# Substitutions in a minibinder against a bacterial nucleotidyltransferase

The target was a bacterial nucleotidyltransferase, or possibly one domain of it.

Target sequence: MTQGLRRLGAPRPVAVCAGPGGVPATISRARVEAVREEWVVEDRWWTGEPVRRRYFELVLADGRDVVVFRELEERRWYEQRG

Starting minibinder sequence: GIRVVSLDGDTLVLEVDGVQINVDLTETSSNSSVEQDEDNPNIYVFDTRERADGKTYYIQVLFEVDDDEIRVLGARADVH

Folding the sequences together gives this model.
């Protein structure tokens, strides 16, 4: 069980250039062609210090569909990998 | 609200506002992930996005793995 969990992909830091409203315009030099969905998740709600992540499901000009997020209190972006 | 209906192996059945949703706590995709808690290494958060009944459910399941057994500690859902 736990060894199977260790094979799961953790989010990876990714370079994002954001445009108006903080919406991603490029992901690692690939242009964002469409935003399929945007949503906010409260993380660490079981603690006294919850944080929020703003997620985007994106279609890139190079044909990839990716999910990225940023914690609202940080400037770093991450890609969620399947 | 959200409640746990059953857990069989890695398969968790939840009820969210009367809708049953089945998730596999060890499966990842573009819609789901499992992350180990930074402060408590036996604790994991499963995060998934599920579509049902024309709605999108954003579900998080907090669980503990101890001696290869999974124990659900809590769950939260948001619906859009």
């Amino acid at each position: 069980m736990t060894q199977g969990l260790r094979r799961l992909g953790a989010p990876r830091p990714v370079a994002v250039c954001a445009g108006p409203g903080g919406v991603p315009a490029t992901i690692s030099r690939a242009r964002v062609e469409a935003v399929r969905e945007e949503w906010v998740v409260e993380d660490r709600w079981w603690t006294g210090e919850p944080v929020r992540r703003r997620y985007f499901e994106l279609v890139l000009a190079d044909g990839r569909d990716v999910v990225v997020f940023r914690e609202l209190e940080e400037r770093r972006w991450y890609e969620q990998r399947g | 609200g959200i409640r746990v209906v059953s857990l069989d192996g890695d398969t968790l059945v939840l009820e969210v506002d009367g809708v049953q949703i089945n998730v596999d706590l060890t499966e990842t995709s573009s819609n789901s992930s499992v992350e180990q808690d930074e402060d408590n290494p036996n604790i994991y958060v499963f995060d998934t996005r599920e579509r049902a009944d024309g709605k999108t459910y954003y579900i998080q399941v907090l669980f503990e793995v101890d001696d290869d057994e999974i124990r659900v500690l809590g769950a939260r859902a948001d619906v859009h």

All structures and binding outcomes described here were predicted by computation, and none was measured.

Round 1. L25M/S30L was evaluated against the starting design, and the binding prediction was favorable. Both positions lay in binder loops. S30 had offered only a backbone hydrogen bond to the target's Q80. Leucine kept that bond and also settled against the target's D65, V66 and V67, a largely nonpolar patch suited to a hydrocarbon side chain. M25 rested on the target's L5, which L25 had only grazed, although the binder's T26 lost its hold there. Either substitution could have supplied the gain, and both went into the running best.

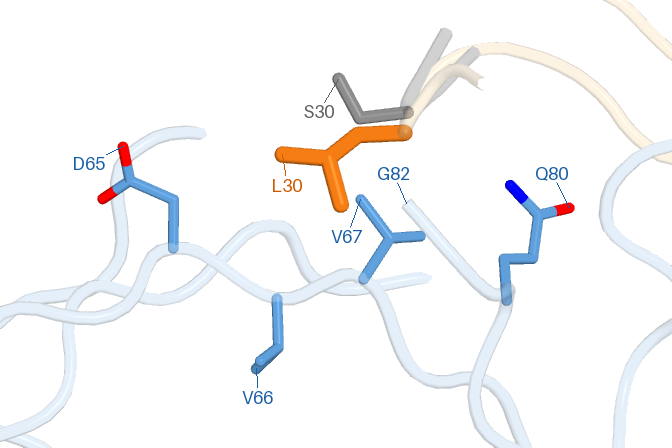
S30L with the target's D65, V66, V67, Q80 and G82, showing the old side chain in gray, the new one in orange and target residues in blue. Each close-up shows one of several predicted models, with close polar atoms joined by dashes; the text follows the consensus of the predictions, so the two can differ.

Round 2. With E27Y/Q60W/A75W, predicted affinity fell sharply, and the variant was dropped. The binder's strand residue Q60 had lain against the target's V41 and hydrogen-bonded to its W45, while E27 and A75 had only brushed the target's L8 and W45, respectively. The variant could not be placed reliably on the target, so its contacts were unknown. The large aromatic rings may have crowded the interface, but none could be singled out.

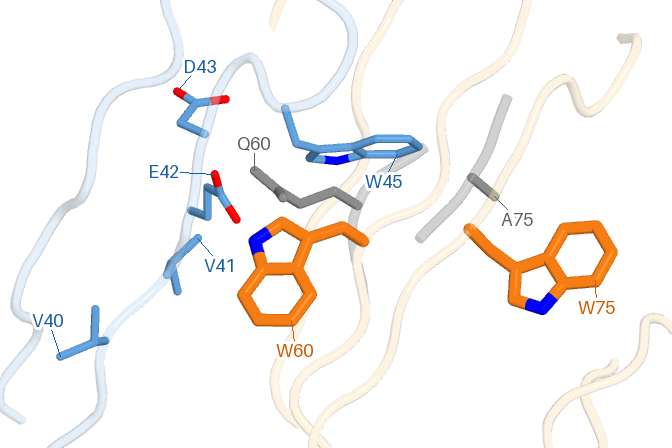
Q60W and A75W with the target's V40, V41, E42, D43 and W45.

Round 3. Here is what L30N/Q60V did to the binder: it lowered predicted affinity. Asparagine at 30 kept the contacts with the target's Q80 and V67 and hydrogen-bonded to the backbone of D65, but gave up leucine's broader nonpolar fit. Valine at 60, short and without a polar tip, lost the hydrogen bond to the target's W45 and hardly reached V41. Either loss could have mattered, and the running best kept L30 and Q60.

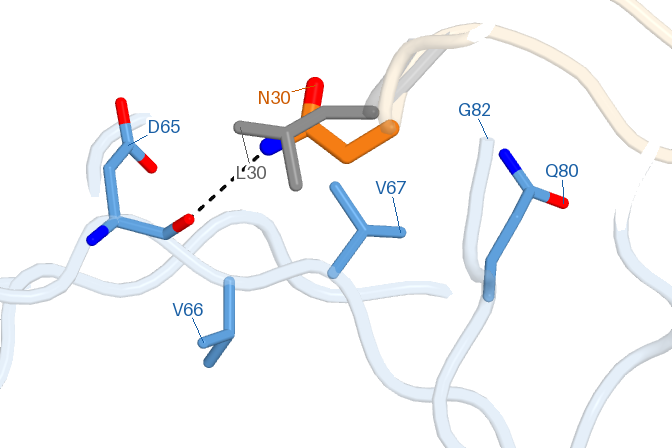
L30N with the target's D65, V66, V67, Q80 and G82.

Round 4. When it came to S32D/R51S/A75S, modelled binding got much worse, and all were discarded. The binder's S32 and A75 had been marginal contacts, but its strand residue R51 had formed a salt bridge with the target's E37. Removing that positive charge while adding a negative one may have been costly beside an acidic patch. With no dependable model of the complex, that remained a guess.

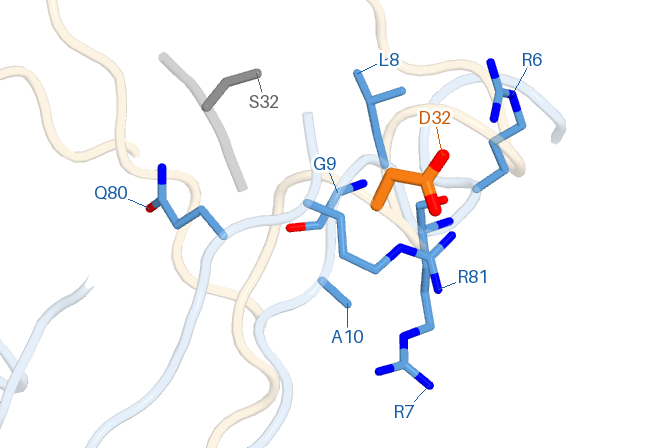
S32D, with the variant laid onto the earlier design's pose, beside the target's R6, R7, L8, G9, A10, Q80 and R81.

Round 5. For S29W/R49K, binding was expected to be weaker than the running best's, so neither was kept. The binder's loop residue S29 had sat lightly against the target's R81 and G82. Its strand residue R49 had formed salt bridges with the target's E37 and E57 while lying on W39. Lysine preserves the charge but lacks arginine's flat, branched tip, and tryptophan needs far more room than serine. No trustworthy pose emerged to separate those explanations.

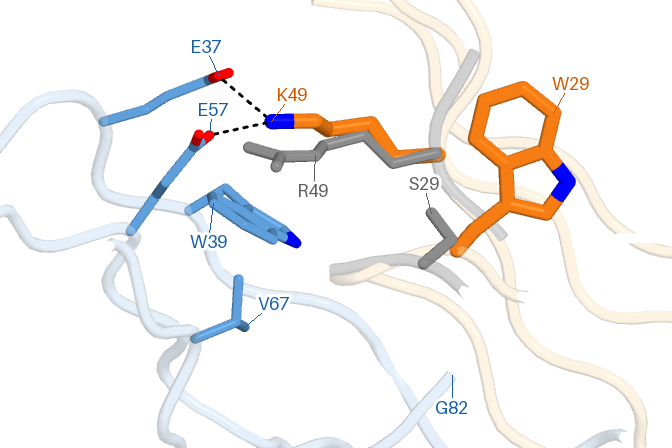
R49K and S29W with the target's E37, W39, E57, V67 and G82.

Round 6. The Y44W/D47L variant was predicted to gain affinity, and it became the running best. Both positions belonged to one binder strand. Y44 had scarcely met the target's M1, whereas the larger tryptophan ring lay against the target's helical L5. Leucine at 47 surrendered aspartate's hydrogen bond to the target's Y55 and only skimmed V41 and Y55. Better nonpolar coverage of L5 was a plausible reason for the gain, as was sparing a charged group from partial burial, but neither substitution was tried alone.

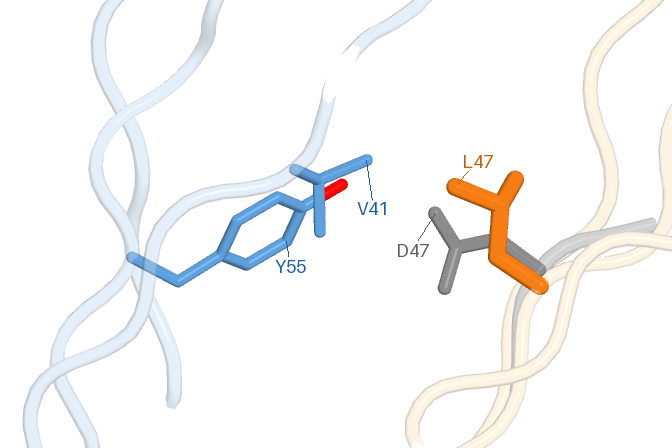
D47L with the target's V41 and Y55.

Round 7. D67N was evaluated for its effect on binding, and the computed call was neutral. This binder loop position made no lasting contact with the target as either aspartate or asparagine, so its charge appeared to matter little. The running best retained D67.

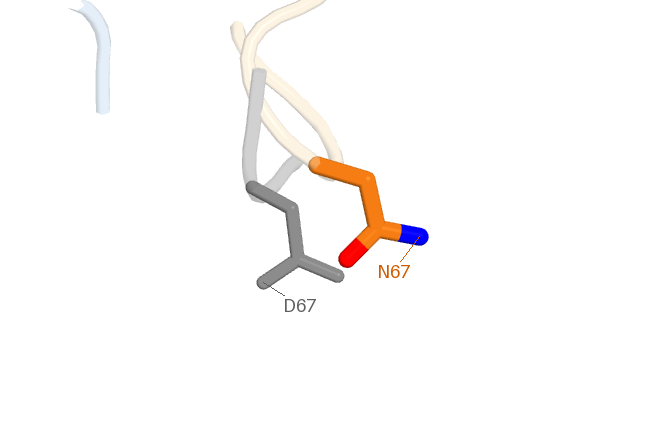
D67N, with no target residue close enough to be drawn.

Round 8. With L62M/R76A, predicted affinity decreased steeply, and the pair was set aside. On one binder strand, L62 had touched both W45 and W46 of the target, while methionine held only W46. On the next strand, alanine at 76 still met W45 but could not replace arginine's salt bridge to the target's E42. The binder's D37 also lost its salt bridge to the target's R44. Together the substitutions seemed to loosen the grip around this tryptophan-bearing target loop.

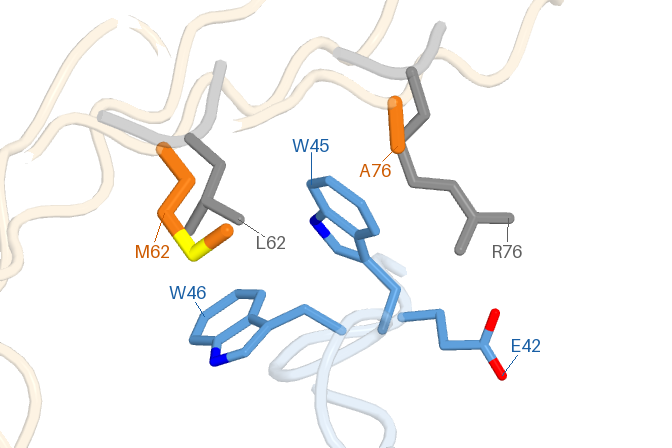
R76A and L62M with the target's E42, W45 and W46.

Round 9. As for what V45L/L62F did, it lowered modelled affinity. The binder's strand position 45 stayed against the target's W46 as leucine, but phenylalanine at 62 kept only W46 and lost W45. The binder's Q60 also stopped resting on W45. New contacts with the target's G82 did not make up the difference. The bulkier pair perhaps fitted the tryptophans less closely, and V45 and L62 stayed.

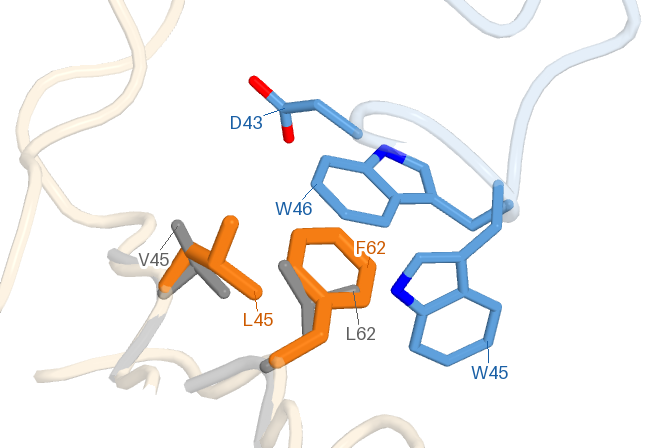
L62F and V45L with the target's D43, W45 and W46.

Round 10. Turning to A75P, predicted binding got worse, and alanine remained. Both residues made only glancing contact with the target's W45, so the contacts did not explain the result. Proline lacks a backbone amide hydrogen and fits poorly in most strands, so it may have disturbed the binder strand that also carried R76.

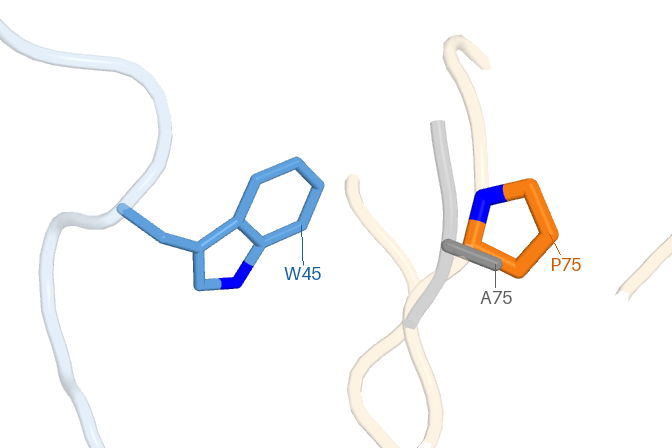
A75P with the target's W45.

Round 11. For L30A, expected binding was weaker than the running best's. Alanine preserved the backbone hydrogen bond to the target's Q80 and still touched V67, but no longer reached D65 or V66. New backbone bonds from the binder's S29 and S32 to the target's G82 did not compensate. This single substitution isolated the value of leucine's side chain, which probably lay in covering that patch, and L30 was kept.

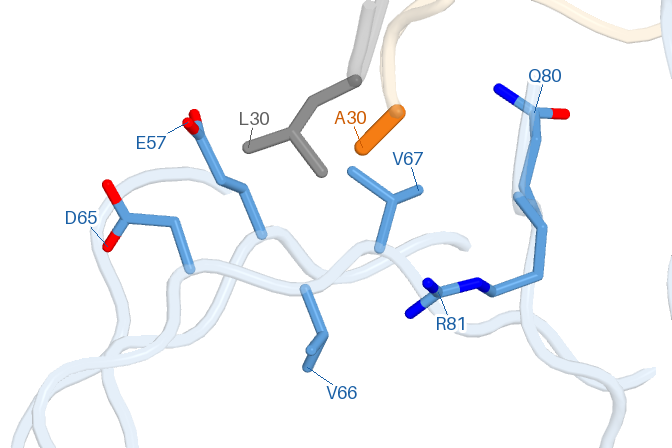
L30A with the target's E57, D65, V66, V67, Q80 and R81.

Round 12. The I21F variant was predicted to gain affinity and took over as the running best. Neither isoleucine nor phenylalanine at this binder strand position touched the target consistently, leaving the gain unexplained by contacts. An effect on the binder's own fold was possible.

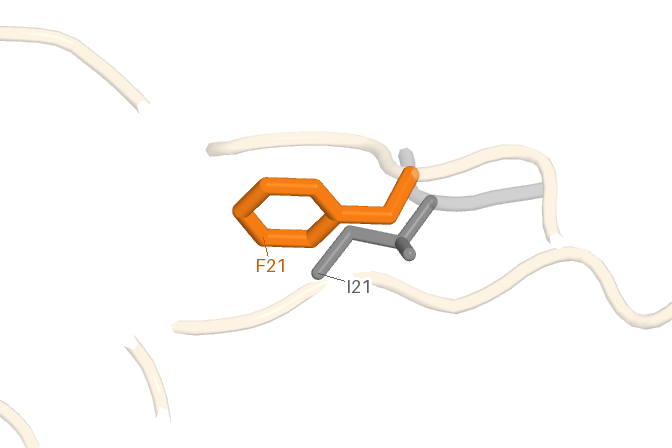
I21F, with no target residue close enough to be drawn.

Round 13. Q20E/D66E/A75P was evaluated next, and the binding prediction was unfavorable. The binder's strand positions 20 and 66 had no persistent target contact before or after, and proline at 75 lost even alanine's faint touch on the target's W45. Because A75P had fared worse alone, it was the likeliest cause, though the others were not cleared. None was carried forward.

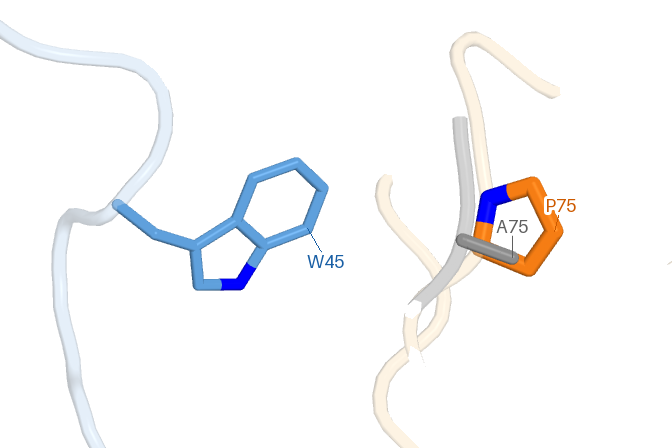
A75P with the target's W45.

Round 14. With D10M/L12A/Q36S, computed affinity increased, and all joined the running best. The binder's loop residue D10 had hydrogen-bonded to the backbone of the target's M1; methionine instead laid its flexible, nonpolar side chain on L5. At strand position 36, where glutamine had made no stable contact, serine formed a backbone-to-backbone hydrogen bond with the target's G9. Position 12 stayed out of the interface. The binder's T26, T28 and S29 also gained contacts with the target's L5, L8 and Q80, respectively, suggesting a closer overall seating that could not be credited to any one substitution.

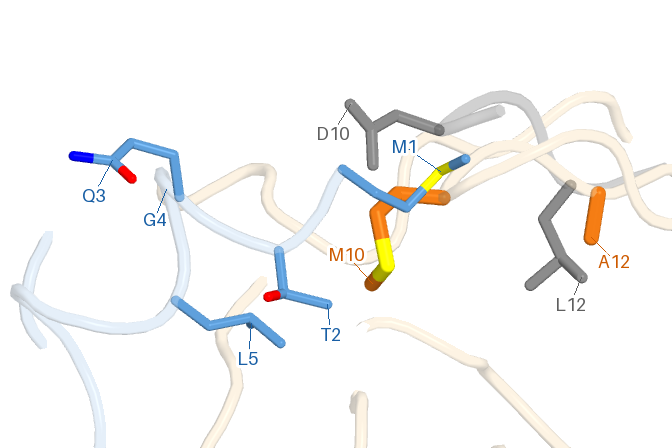
D10M and L12A with the target's M1, T2, Q3, G4 and L5.

Round 15. Here is what Y58K did: it reduced predicted affinity. The binder's strand residue Y58 had hydrogen-bonded to the target's E37 and leaned on both E37 and W39. Lysine kept only the W39 contact and, despite its charge, formed no salt bridge with E37. A rigid ring with a well-placed hydroxyl apparently suited this site better, and Y58 stayed.

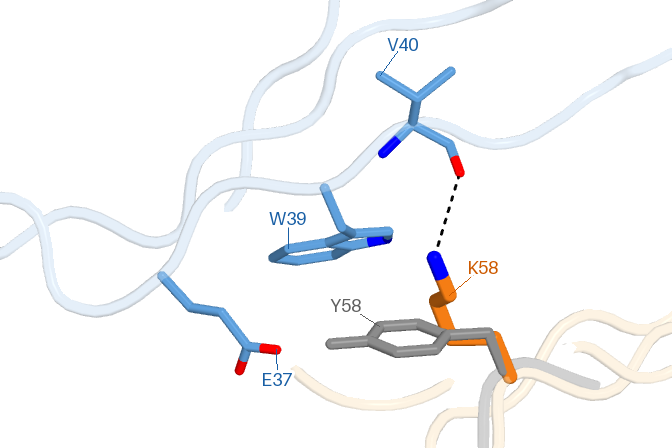
Y58K with the target's E37, W39 and V40.

Round 16. When it came to L62F/D68N, modelled binding got far worse, and the variant was not adopted. This time phenylalanine at 62 touched both W45 and W46 of the target, as leucine had. In a binder loop, D68 had hydrogen-bonded to the target's T2, whereas asparagine rested on M1 instead. That lost bond or a poorer fit of the ring may have contributed, but the contacts did not account for so large a drop.

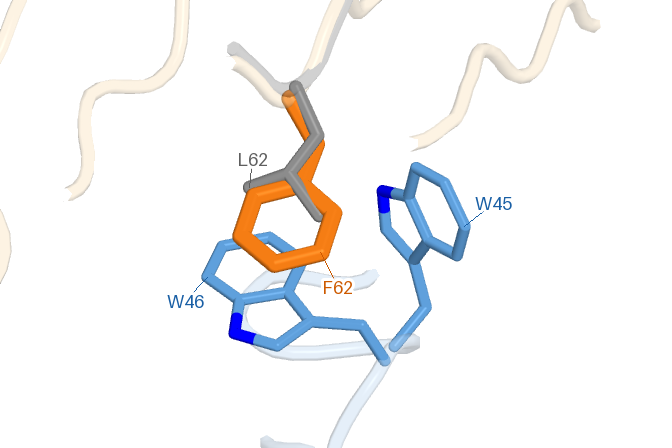
L62F with the target's W45 and W46.

Round 17. For R49K/L62N, binding was expected to be much weaker than the running best's, and neither was retained. Lysine at 49 reproduced arginine's contacts with the target's E37, E57 and W39. Asparagine at 62 hydrogen-bonded to the target's D43 and kept W46 but lost W45. The binder's V45 also came away from W46, and its Q60 lost the hydrogen bond to W45. These changes pointed to a polar residue disrupting the tryptophan site, although R49K could not be excluded.

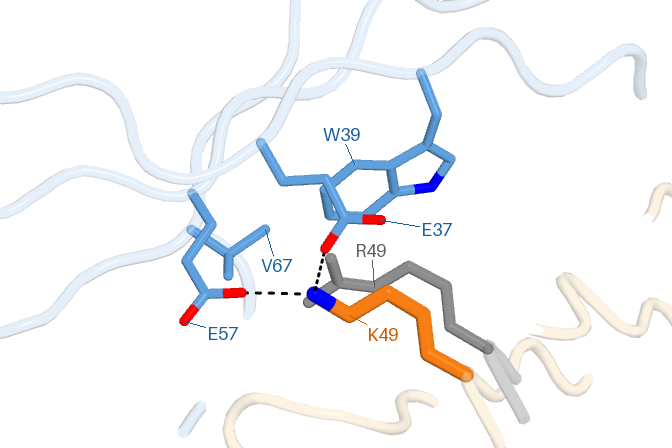
R49K with the target's E37, W39, E57 and V67.

The best design overall came from round 14 and carried D10M/L12A/I21F/L25M/S30L/Q36S/Y44W/D47L. It was predicted to bind far better than the starting design, with a confidently modelled interface.

Final sequence: GIRVVSLDGMTAVLEVDGVQFNVDMTETSLNSSVESDEDNPNIWVFLTRERADGKTYYIQVLFEVDDDEIRVLGARADVH

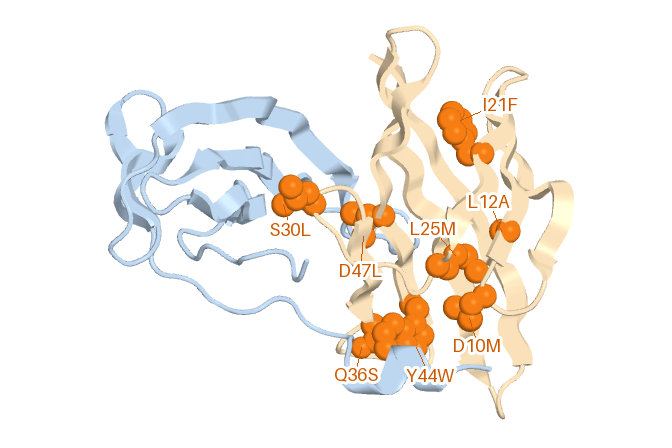
The whole final complex, with the target in pale blue, the binder in pale orange and the side chains that differ from the start as orange spheres.

What did this target want from a binder? The predictions favored nonpolar coverage of the target's L5 and L8, supplied chiefly by the binder's M10, V34, W44 and F63, and a leucine at binder position 30 to span the target's D65, V66 and V67. At the target's W45 and W46, they favored the moderate aliphatic side chains of the binder's V45 and L62, alongside the hydrogen-bonding Q60. Every variant that replaced L62 fared worse, though each carried another substitution.

Around these patches, the favored design matched charges: the binder's R49 and R51 faced the target's E37, with R49 also reaching E57; its R76 faced E42; and its acidic E35, D37 and D39 faced the target's R53 and R44. Hydrogen bonds from the binder's Y58 to the target's E37, from D68 to T2, and from the S29, L30 and S33 region to Q80 completed the fit. The predictions argued most directly against shrinking L30, exchanging Y58 for lysine or putting proline at 75, and more tentatively against removing the interface arginines or adding several bulky aromatics at once.